User: The target is HigA family addiction module antidote protein, from Pseudomonadota.

Target sequence: MRTLGYVTPGDVLREEFLEPLAISGRQLARDIGVAPNRISQLLKGERSVTAETALLLAKRFETSPEFWLNLQNSHDLEKARDKLSASGLSFPEWGPHSSVL

Starting nanobody, numbered sequentially: QVQLQESGGGLVQAGGSLRLSCTVSGRTDSVYMMGWFRQAAGKGREFVAAMELLDDTTYHTDSVKGRFTISKDSAKNTMYLQMNSLKPEDTAVYYCAHLRPSNYPDNLARVLNWGQGTQVTVSS

All structures and binding outcomes here are predicted rather than measured.

Binder L53, in CDR2, rests against target L101. Were the binder to carry L53T, how would it fare?

Expert: Likely on par with the parent sequence, the best design so far, which stays. Threonine touches target V100 and L101, so leucine's extra bulk seems unnecessary.

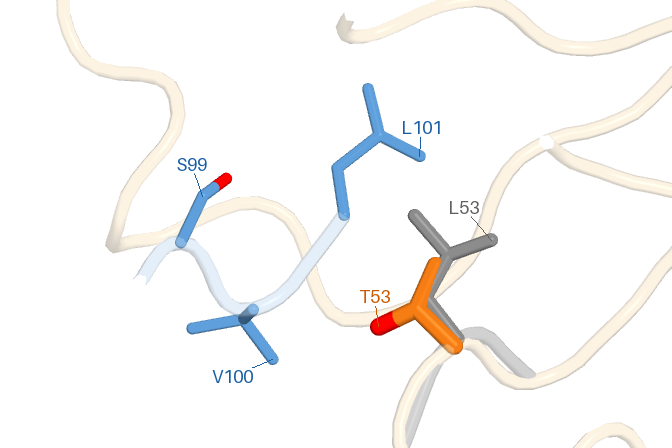
L53T near target V100 and L101, with the old side chain gray, the new orange and the target blue. Throughout, dashed lines are the polar contacts of just the one model drawn; the text goes by what most predictions agree on, which may be fewer bonds.

User: In CDR3, N103 lies against target T63 and shares a backbone hydrogen bond with E62. What's the verdict on N103D?

Expert: Unfavourable, with much weaker predicted binding and no reliable pose. A negative charge beside target E62 may be repelled.

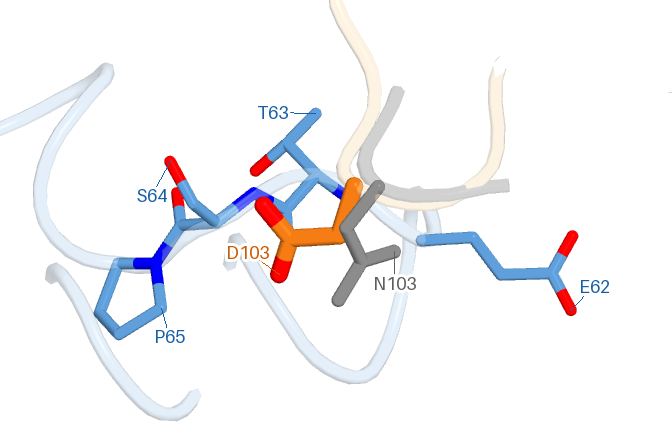
N103D overlaid on the parent pose, near target E62 and T63.

User: Binder D29 forms a salt bridge with target R2, Y32 contacts target V12, F67, L71 and V100, and D56 has no stable partner. Any binding penalty from D29E+Y32Q+D56N?

Expert: None; it's a large predicted bonus, and this becomes the parent sequence. The binder shifts: E29 only grazes target T3 and V7, Q32 keeps V12 and F67, and N56 remains free. Binder S30 gains a hydrogen bond to target E15, while D55 loses one to target N70. The smaller Q32 may allow better seating, but no mutation is isolated.

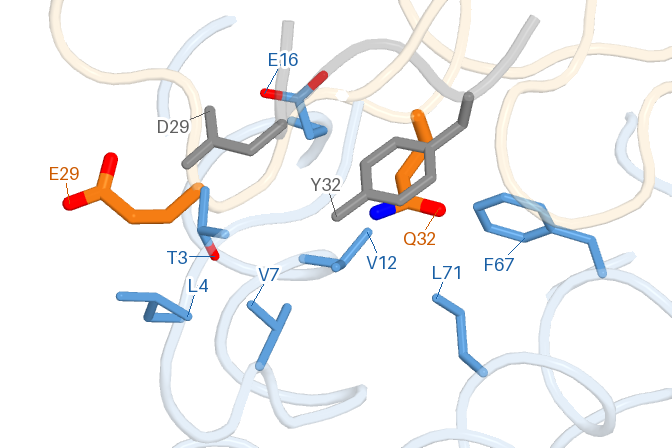
Y32Q and D29E near target V7, V12 and F67.

User: How would E29D+Q32R+L53F fare? Besides those CDR1 contacts, L53 now touches target M1.

Expert: Likely far worse, with no dependable pose. Arginine may suit the hydrophobic target V12 and F67 poorly, though the other mutations could contribute.

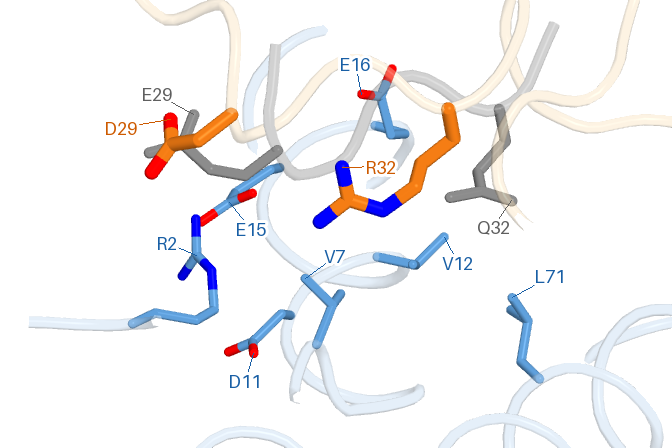
Q32R and E29D near target V7, V12 and L71.

User: Binder V31 only brushes target E16. What's the verdict on V31Y?

Expert: Strongly unfavourable in the prediction, and the placement is uncertain. Valine's sparse contacts don't explain this; perhaps the ring crowds the interface or distorts CDR1.

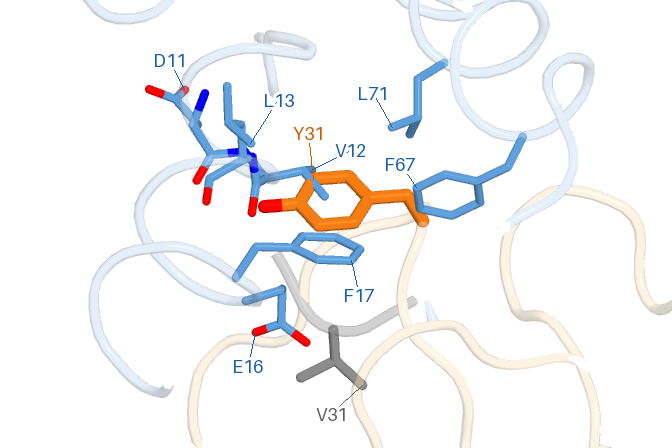
V31Y overlaid on the parent pose, near target E16 and F17.

User: S30 touches target V12 and hydrogen-bonds to E15, L53 meets target M1, and D55 grazes target N70. Any penalty from S30D+L53E+D55L?

Expert: Yes, a heavy predicted one, with no trustworthy pose. Aspartate facing target E15 is a plausible cause, among three changes.

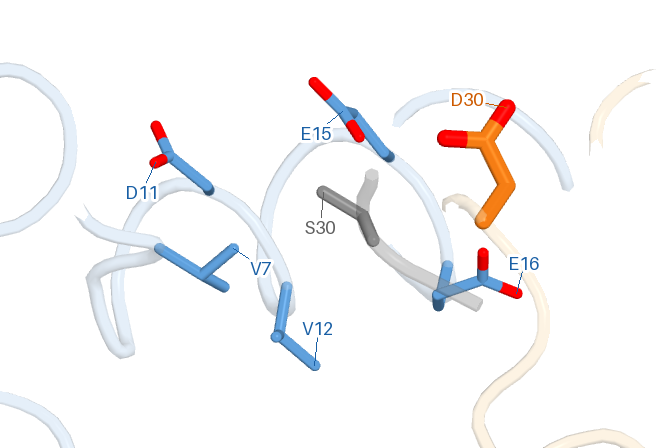
S30D near target D11, E15 and E16.

User: How would S30N+L54F fare? It replaces that same serine and a leucine lying against target N70, L71 and S74.

Expert: Likely far worse. N30 still bonds to target E15 but trades V12 for D11, while F54 trades target L71 for L4. Binder E29 also approaches the like-charged target E15. Poorer packing or repulsion could be responsible.

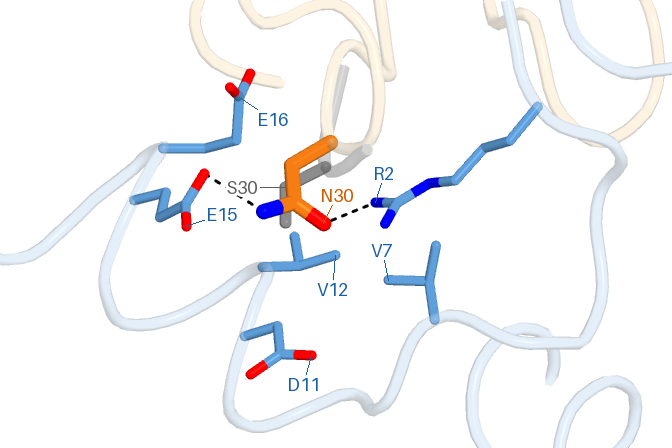
S30N near target D11, V12 and E15.

User: What's the verdict on S30T, again at the serine contacting target V12 and E15?

Expert: Favourable: predicted binding improves, making this the parent sequence. T30 fits against target D11, V12, E15 and E16, hydrogen-bonding to both glutamates. It retains the hydroxyl, and its added methyl probably tightens the fit.

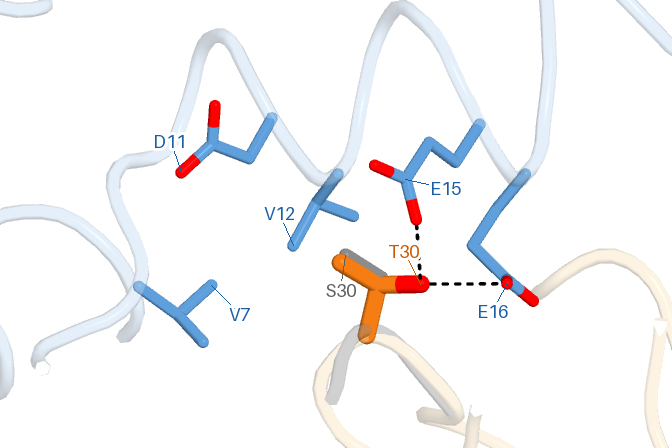
S30T near target D11, V12, E15 and E16.

User: Any penalty from T30G, at the threonine bonded to those glutamates?

Expert: Yes, a large one is predicted. Glycine merely skims target V7, V12 and E16. Losing the hydrogen bonds and packing probably explains it, perhaps along with a floppier loop.

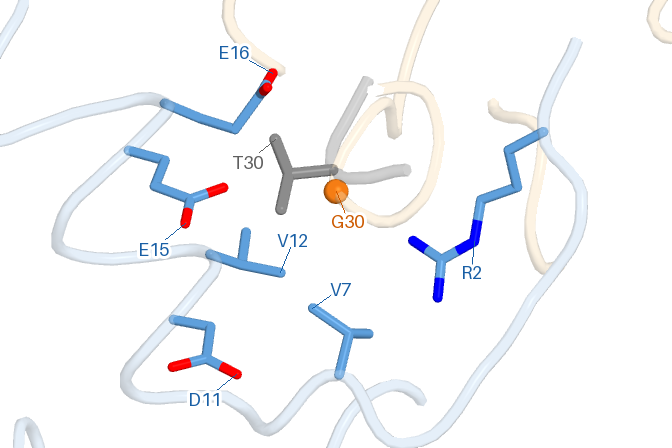
T30G near target V7, V12 and E16.

User: Binder E29 grazes target V7, and R110 forms a salt bridge with target E62. How would E29R+R110Y fare?

Expert: Likely better, and it becomes the parent sequence. R29 lies against target V7 and pairs with E15, while Y110 hydrogen-bonds to E62. The pose moves, and binder R100 and N103 gain bonds to the backbone of target F61 to T63, as S102 loses one. Turning an acid into a base plausibly suits this acidic surface, though the two effects can't be separated.

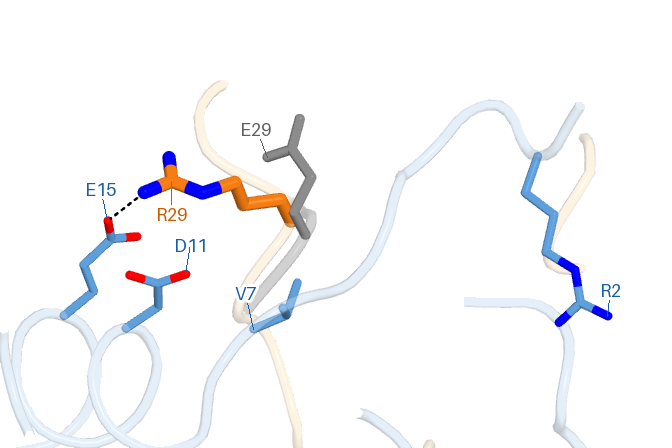
E29R near target V7, D11 and E15.

User: Binder L112 sits against target P20. What's the verdict on L112Y?

Expert: Neutral. Predicted binding is unchanged, so the parent sequence stays. Tyrosine keeps P20 and bonds to target E16's backbone, but binder T30 loses its bond to E16. Gains and losses may cancel.

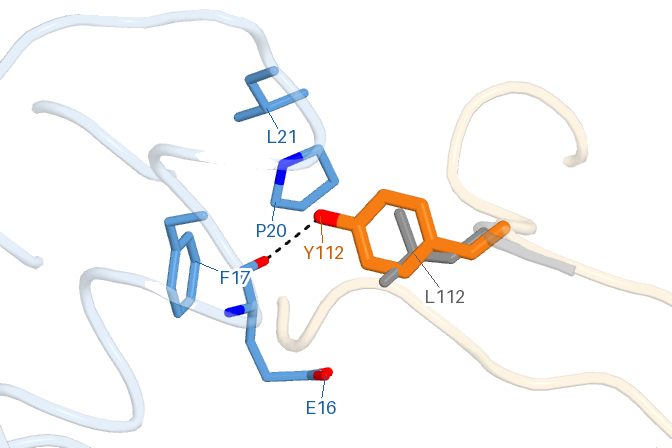
L112Y near target E16 and P20.

User: R27 pairs with target E15 and E19, R100 contacts target F17 and F61's backbone, and Y110 bonds to target E62. Any penalty from R27N+R100W+Y110N?

Expert: Yes, a severe predicted penalty, with no convincing pose. Removing two positive charges facing an acidic target may hurt, but the blame can't be assigned.

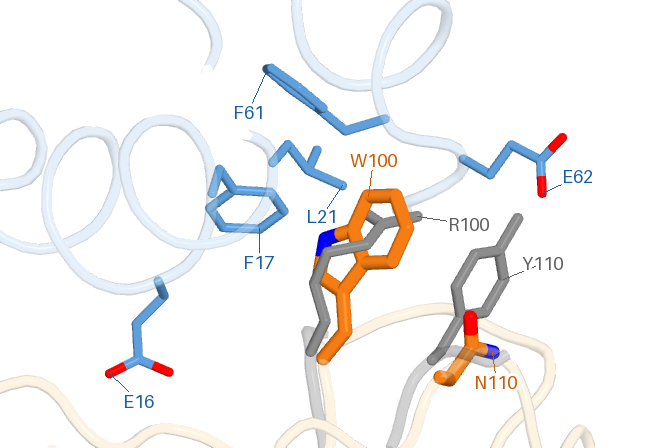
R100W and Y110N near target F17, F61 and E62.

User: How would T30N+V31S+D55S fare? T30 bonds to target E15 and E16, while V31 and D55 skim target E16 and N70, respectively.

Expert: Likely far worse, and no pose is reliable. Losing the well-fitted threonine is my main suspect, though it isn't changed alone.

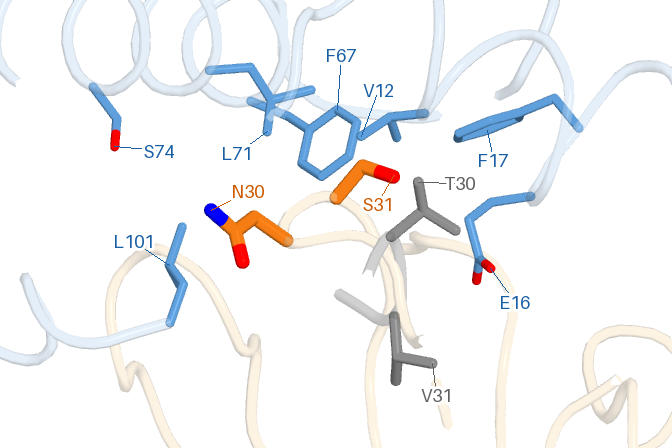
T30N and V31S overlaid on the parent pose, near target V12 and E16.

User: What's the verdict on T30F+L53A+L112Y? T30 holds those glutamates, L53 now lacks a stable partner, and L112 meets target P20.

Expert: Unfavourable, with weaker predicted binding. F30 touches target V7, D11 and E15 without hydrogen bonds, A53 grazes target T3, and binder R27 loses target E19. L112Y alone is neutral, so the missing hydroxyl at 30 seems the likeliest cause.

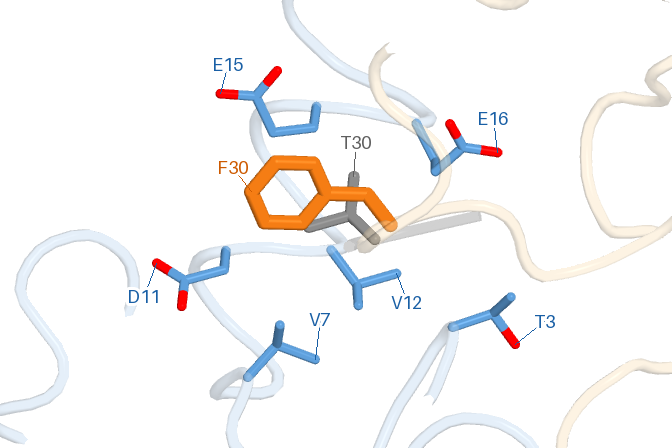
T30F near target V7, D11 and E15.

User: Binder H98 hydrogen-bonds to target E16. Any penalty from H98K?

Expert: None predicted, and no bonus either, so the parent sequence stands. Lysine forms a salt bridge with E16, apparently an even exchange.

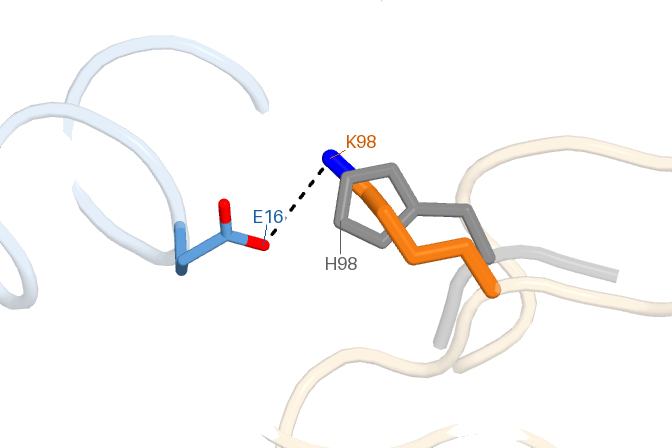
H98K beside target E16.

User: R27 pairs with target E15 and E19, and D55 brushes target N70. How would R27N+D55T fare?

Expert: Likely on par, leaving the parent sequence in place. N27 hydrogen-bonds to E15, and T55 still brushes N70. The salt bridges from 27 look dispensable, unless D55T offsets their loss.

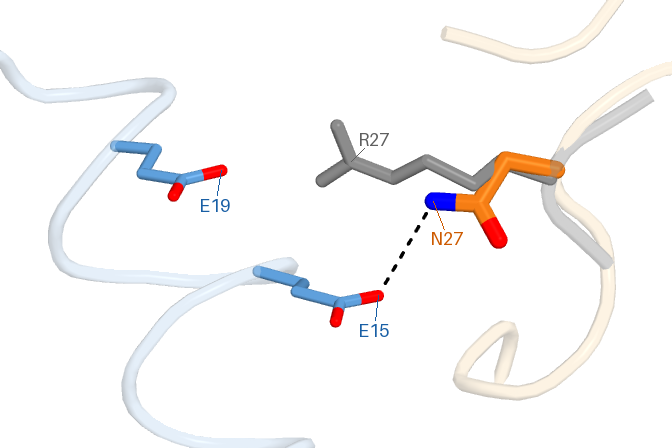
R27N near target E15 and E19.

User: T30 bonds to target E15 and E16, while S102 lightly touches target F61, E62 and T63. What's the verdict on T30K+S102Y?

Expert: Unfavourable, with far weaker predicted binding and an uncertain pose. Lysine's charge should suit the glutamates, but either larger side chain may lack room.

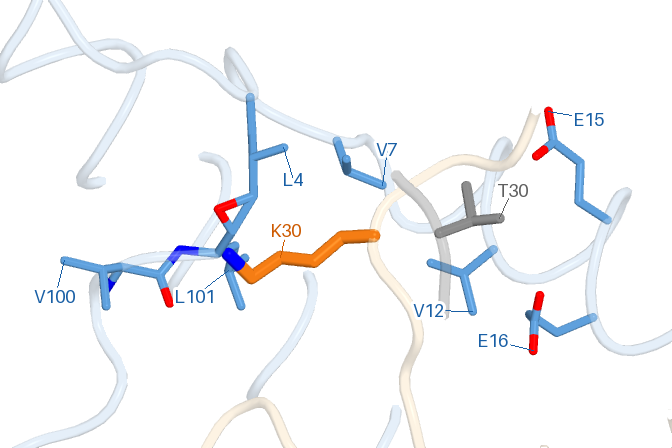
T30K overlaid on the parent pose, near target V12, E15 and E16.

User: Any penalty from H98Y+S102Y, replacing the histidine bonded to target E16 and that same serine?

Expert: Yes, a large predicted one, again without a dependable pose. Both designs with S102Y lose heavily, suggesting crowding beside target F61 to T63, although it never appears alone.

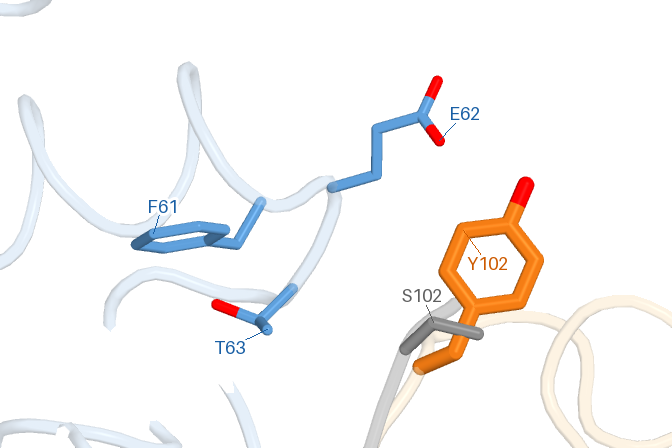
S102Y near target F61, E62 and T63.

User: Which design is best overall, and what does this target want?

Expert: The best carries D29R+S30T+Y32Q+D56N+R110Y. It is predicted to bind far better than the start, with a confidently modelled interface.

Final sequence: QVQLQESGGGLVQAGGSLRLSCTVSGRTRTVQMMGWFRQAAGKGREFVAAMELLDNTTYHTDSVKGRFTISKDSAKNTMYLQMNSLKPEDTAVYYCAHLRPSNYPDNLAYVLNWGQGTQVTVSS

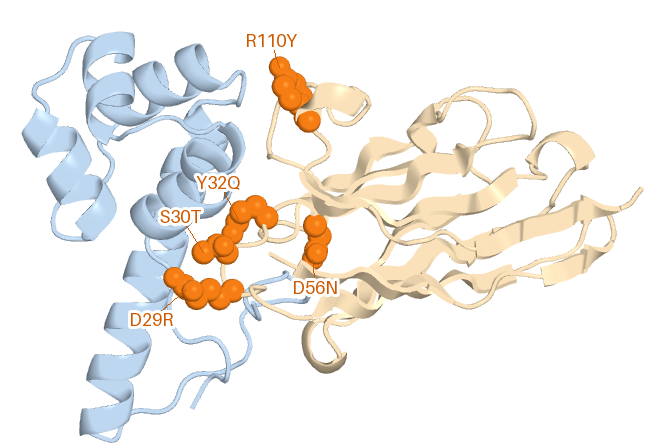
The final complex, target pale blue and binder pale orange, with side chains differing from the start as orange spheres.

The predictions favor positive or hydrogen-bonding side chains facing the target's acidic helix around E15, E16 and E19. Threonine at binder position 30 has the clearest support, being compact and carrying a hydroxyl. Around it, the best design has arginine at 29, while arginine or asparagine at 27 and histidine or lysine at 98 appear to serve.

Binder Q32, L54, R100 and P101 cover the hydrophobic patch of target V12, F17, F67 and L71, and leucine or tyrosine at 112 covers target P20. At the target's E62 to S64 loop, the predictions favor a neutral N103 bonding to the backbone, with binder Y104 and Y110 against E62.

They argue against aspartate at 103, glycine at 30 and tyrosine at 31. Less certainly, since these come with other mutations, avoid acidic or larger side chains at 30, arginine at 32 and tyrosine at 102.